# Mutations in a minibinder against a DUF3828 domain-containing protein

The starting design was a 75-residue, four-helix minibinder that sat against a DUF3828 domain-containing protein mainly through helices 1 and 4. All structures and outcomes here were computed rather than measured, and real binding may differ.

Target sequence: MPPRYLLLLATLVLYACTLSNPAADTERQVKSVIMRYNQLLADGYRSMNMNPLQEVATVEQATRLYHHMAALGEGKLRMDSALKGITFVKTEYPRPGEAVIQTRENWDFTHINIDTGKKFAEERGFIYEMRYQMKRDGSRWAITNVDTLSGTSTDTVIPWPEKKRPPPEPLYG

Starting binder sequence: MSESKKFAKRMIKAMLKRFGNASEYIKESMEYIIELAEDEDATDEEIKEELRDLYFDVDEEGKQLVRLVLKAFYK

Binder helix 1 lay along the target helix spanning His67 to Gly75. Helix 4 reached from that helix across the target strands bearing Phe120, Glu123 and Tyr128, while helix 3 met a long target loop around Pro161.

Trial 1. Binder Phe56 to Glu was predicted to bind far more loosely than the starting design, which remained the working design. The helix 3 ring had rested against target Pro161 and Arg165, whereas glutamate found no steady partner. The pose shifted, and binder Arg18 lost its salt bridge to target Glu74. A carboxylate probably could not replace the ring's broad nonpolar face.

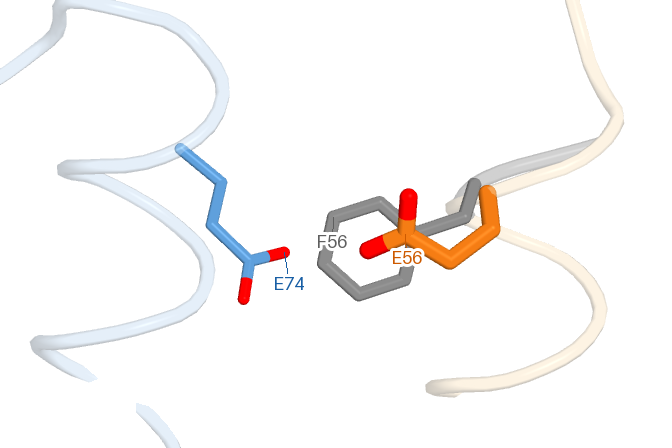
Binder Phe56 to Glu in superposition, with target Glu74; close-ups show old side chains gray, new ones orange and target residues blue. Only one of the repeated predictions is pictured each time, with dashes for its possible hydrogen bonds; the text counts only contacts that most of the models share.

Trial 2. With binder Met11 to Arg and Leu68 to His, predicted binding deteriorated sharply. Methionine in helix 1 had touched target Ala71 and Gly75, and leucine in helix 4 had met target His111 and Phe120. The variant could not be placed reliably. Burying polar groups there may have been costly, though neither mutation was tested alone.

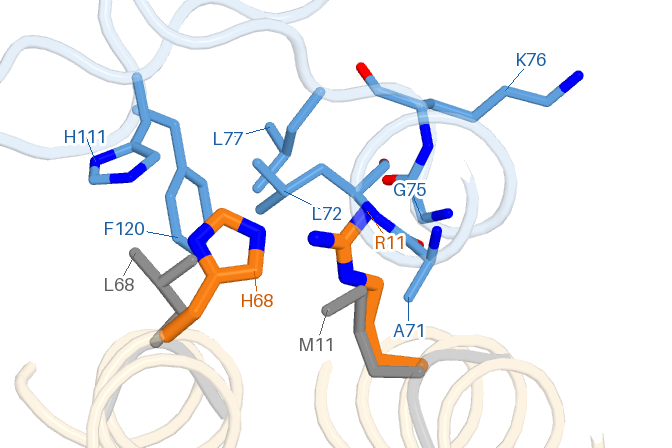
Binder Met11 to Arg and Leu68 to His in superposition, with target Ala71, Gly75, His111 and Phe120.

Trial 3. The predicted consequence of binder Arg18 to Tyr and Phe19 to Tyr was strengthened binding, and both helix 1 mutations entered the working design. Tyr18 kept arginine's contacts with target His67, Ala70 and Ala71, exchanged the salt bridge to target Glu74 for a hydrogen bond, and added a backbone hydrogen bond to His67. Position 19 left target Leu171 and Tyr172 and only grazed target His68. A ring with a polar tip plausibly suited the alanines and neighboring glutamate, but the gain belonged to the pair.

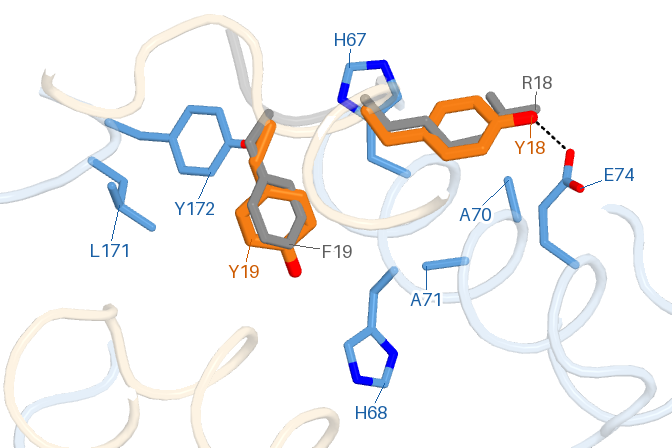
Binder Arg18 to Tyr and Phe19 to Tyr, with target His67, His68, Glu74, Leu171 and Tyr172.

Trial 4. Changing binder Phe7 to Trp and Ile26 to Leu was predicted to hurt binding greatly. Phenylalanine in helix 1 had nestled against target Gly75, Leu77 and Phe120; tryptophan held none of these contacts, and the pose moved. Position 26, in helix 2, had no stable target contact either way. The larger ring may not have fitted, although the leucine could also have disturbed the binder's fold.

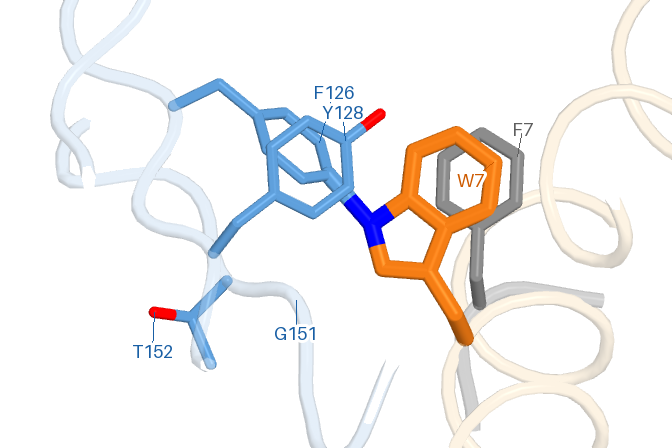
Binder Phe7 to Trp in superposition, with target Phe126, Tyr128, Gly151 and Thr152.

Trial 5. Binder Tyr18 to Ile with Tyr19 to Phe was classed as strongly affinity-reducing in the prediction. Isoleucine still touched target His67 and Ala71 but lost Ala70, Glu74 and tyrosine's hydrogen bonds. Binder Phe19 returned to target Leu171 in a shifted pose. Isoleucine's shorter reach and lack of a hydroxyl may have contributed.

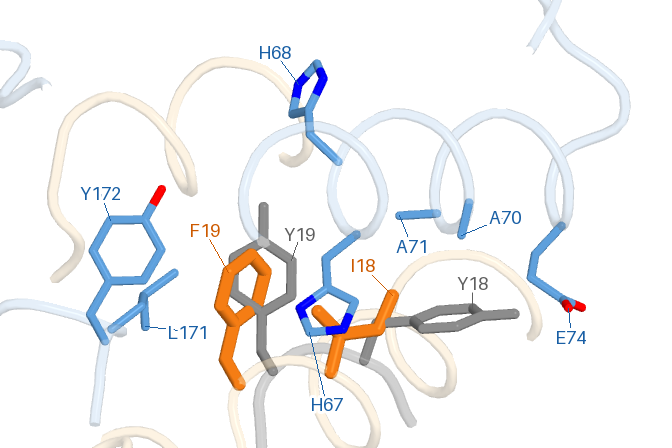
Binder Tyr18 to Ile and Tyr19 to Phe, with target His67, Ala71, Glu74 and Leu171.

Trial 6. Binder Ala14 to Leu was expected to bind far more loosely than the working design. Alanine in helix 1 had sat against target Ala71 and Glu74, and leucine retained only Glu74. The pose shifted, and binder Met11 parted from target Gly75. The helices apparently lay too close for the bulkier side chain.

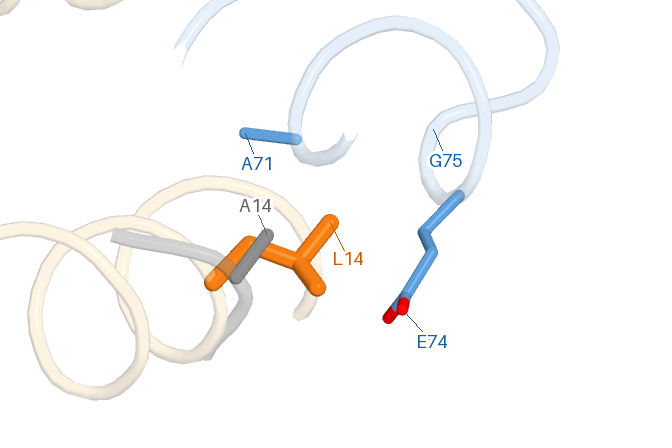
Binder Ala14 to Leu, with target Ala71, Glu74 and Gly75.

Trial 7. With binder Asp59 to Asn, predicted binding improved, and the mutation was kept. In the working design, this aspartate in the loop before helix 4 had no steady target contact, and asparagine merely brushed target Arg64. Binder Gln64 gained contact with target His68 and a hydrogen bond to target Tyr128, while binder Glu60 and Glu61 lost hydrogen bonds. Removing a charge beside these glutamates may have let helix 4 settle differently.

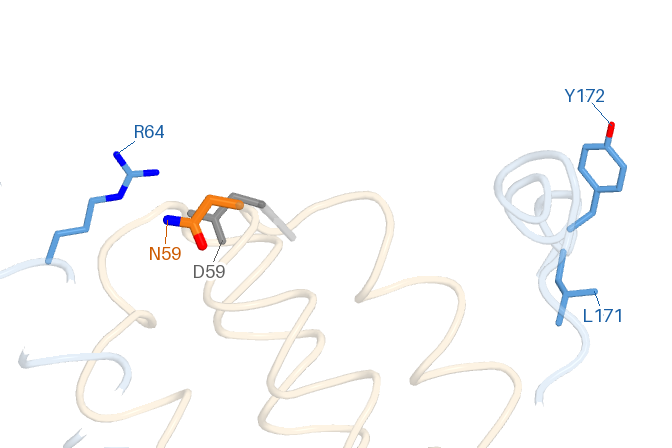
Binder Asp59 to Asn, with target Arg64, Leu171 and Tyr172.

Trial 8. The computed consequence of binder Tyr19 to Asn and Glu61 to Thr was weakened binding. Tyr19 had by then lain against target His67 and hydrogen-bonded to the backbone of target His68; asparagine did neither. In helix 4, threonine still touched His68 but lost glutamate's salt bridge to target Arg64. Either loss could have mattered.

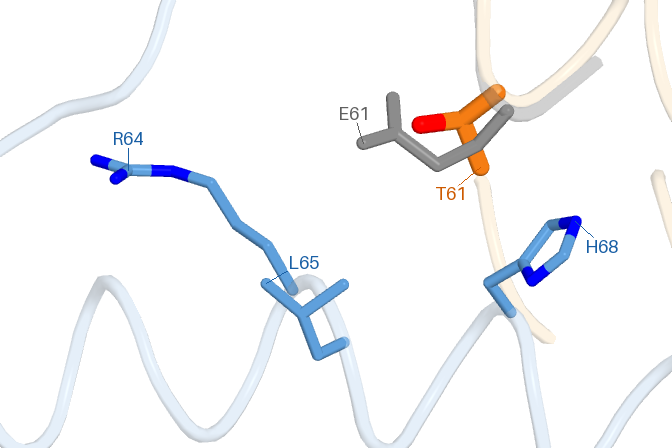
Binder Glu61 to Thr, with target Arg64, Leu65 and His68.

Trial 9. Changing binder Glu49 to Asp and Leu70 to Met hurt modelled binding severely. Glutamate in helix 3 had formed a salt bridge with target Arg165, and leucine in helix 4 had leaned on target Ile158 and Trp160. The binder adopted a different pose in which neither replacement held a contact. Both mutations conserved chemical character, suggesting that reach or shape mattered.

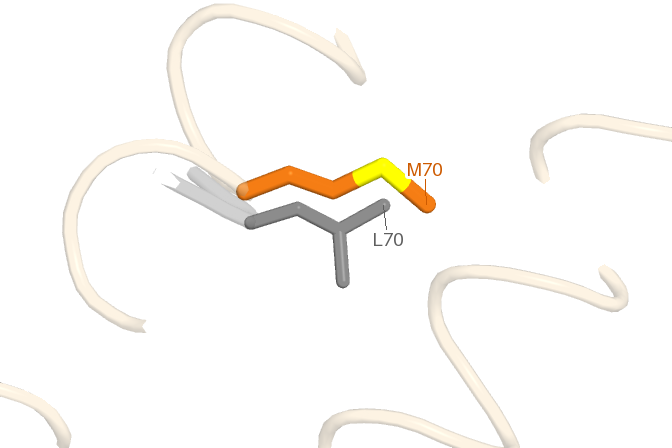
Binder Leu70 to Met in superposition, with no target residue near enough to draw.

Trial 10. Binder Tyr18 to Ile with Arg67 to Leu was predicted to be strongly affinity-reducing. Position 18 again lost its hydrogen bond to target Glu74. Arginine in helix 4 had paired with target Glu123 while lying against target Phe126 and Trp160. Leucine touched target Ile158 and Trp160 but could form no salt bridge. Nonpolar contact alone seemed insufficient at one or both sites.

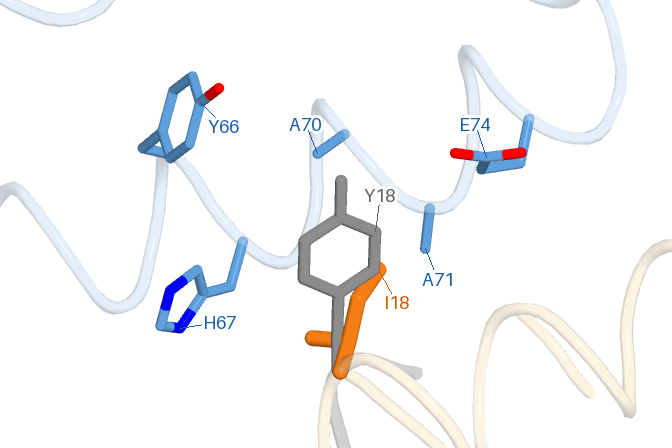
Binder Tyr18 to Ile, with target His67, Ala70, Ala71 and Glu74.

Trial 11. Binder Phe56 to Glu, now made in the updated working design, gave far looser predicted binding. The ring had lain along target Pro161, Lys163 and Lys164. Despite those lysines, glutamate made no lasting contact and the binder sat differently, again suggesting that this site favored nonpolar surface over a complementary charge.

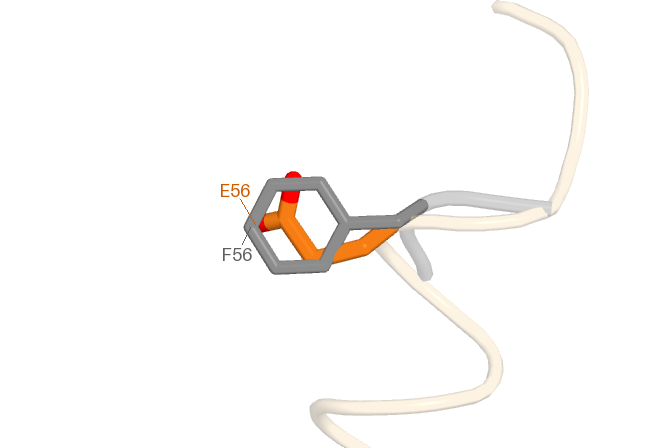
Binder Phe56 to Glu in superposition, with no target residue near enough to draw.

Trial 12. With binder Asp53 to Gly and Lys71 to Phe, expected binding deteriorated. Glycine in helix 3 gave up aspartate's salt bridge to target Arg165 and may have loosened the helix. In helix 4, phenylalanine touched target Ala121 and Ile158 but lacked lysine's salt bridge to target Asp155 and its hydrogen bond to the backbone of target Glu122. The mutations' effects could not be separated.

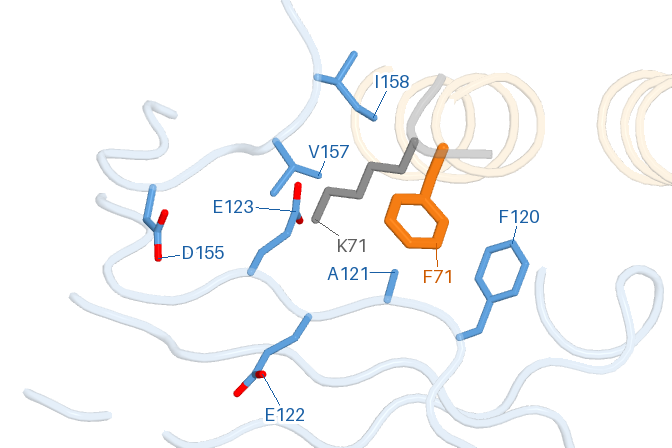
Binder Lys71 to Phe, with target Ala121, Glu122, Asp155 and Ile158.

Trial 13. The predicted consequence of binder Glu49 to His and Leu65 to Lys was greatly weakened binding. Glutamate had paired with target Arg165, and leucine in helix 4 had covered target His68, Ala71 and Leu72. No dependable pose emerged, so the new contacts were unknown. A charge on that largely nonpolar patch was one plausible cause.

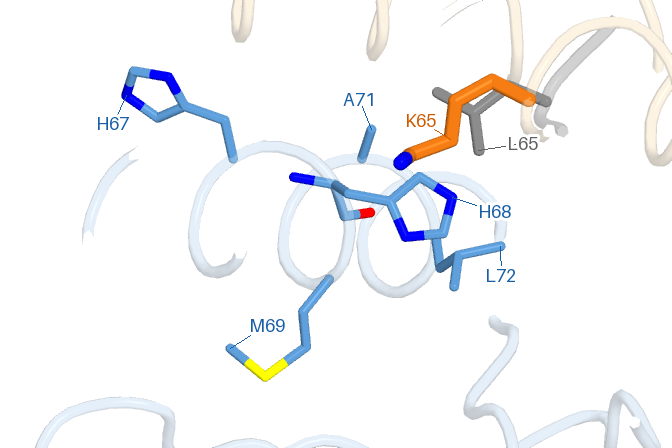
Binder Leu65 to Lys in superposition, with target His68, Ala71 and Leu72.

Trial 14. Changing binder Lys5 to Arg and Val66 to Ile helped predicted binding, and both were kept. Neither position, in helices 1 and 4 respectively, steadily touched the target before or after, and binder Glu50 and Asp53 lost salt bridges to target Arg165. The contacts did not explain the gain.

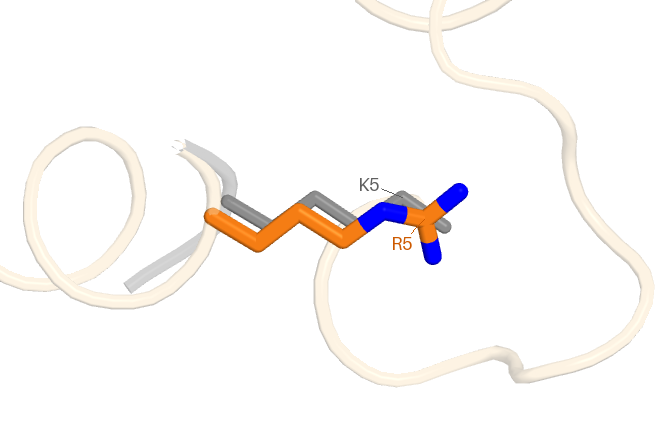
Binder Lys5 to Arg, with no target residue near enough to draw.

Trial 15. Binder Arg10 to Tyr with Lys71 to Phe was computed to be strongly affinity-reducing. Arginine in helix 1 had rested against target Glu74 and Gly75, while lysine had bonded to target Glu123 and the Glu122 backbone. The variant's placement was uncertain. Phenylalanine could not supply those polar bonds, but its share of the loss remained unresolved.

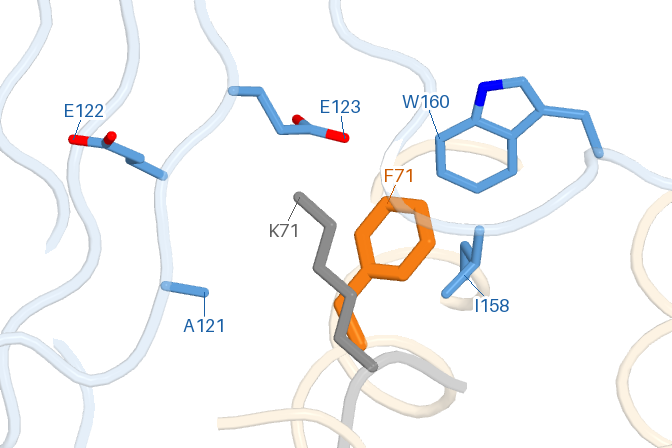
Binder Lys71 to Phe in superposition, with target Glu122, Glu123, Ile158 and Trp160.

The best design came from trial 14 and carried Lys5 to Arg, Arg18 to Tyr, Phe19 to Tyr, Asp59 to Asn and Val66 to Ile. It was predicted to bind far better than the starting design, with a confidently modelled interface.

Final binder sequence: MSESRKFAKRMIKAMLKYYGNASEYIKESMEYIIELAEDEDATDEEIKEELRDLYFDVNEEGKQLIRLVLKAFYK

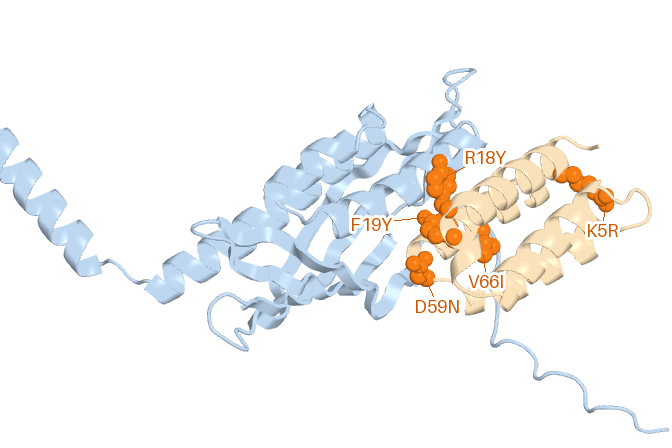
The final complex, with the target pale blue, the binder pale orange and side chains differing from the start as orange spheres.

In binder helix 1, the predictions favored Phe7 against target Leu77 and Phe120, a small residue at position 14, and the tyrosine pair at 18 and 19, with Tyr18 hydrogen-bonded to target Glu74. In helix 3 they favored a nonpolar ring at 56 against target Pro161, and in the following loop, neutral asparagine over aspartate at 59. Helix 4 fared best with leucines at 65 and 68 on largely nonpolar target surface, Glu61 facing target Arg64, and Arg67 and Lys71 facing target Glu123.

The clearest changes to avoid, each tested alone, were added bulk at binder position 14 and glutamate at 56. Paired mutations argued more tentatively against a larger ring at 7, polar or charged residues at 11, 65 and 68, purely nonpolar ones at 18, 67 and 71, and even conservative replacements at 49 and 70.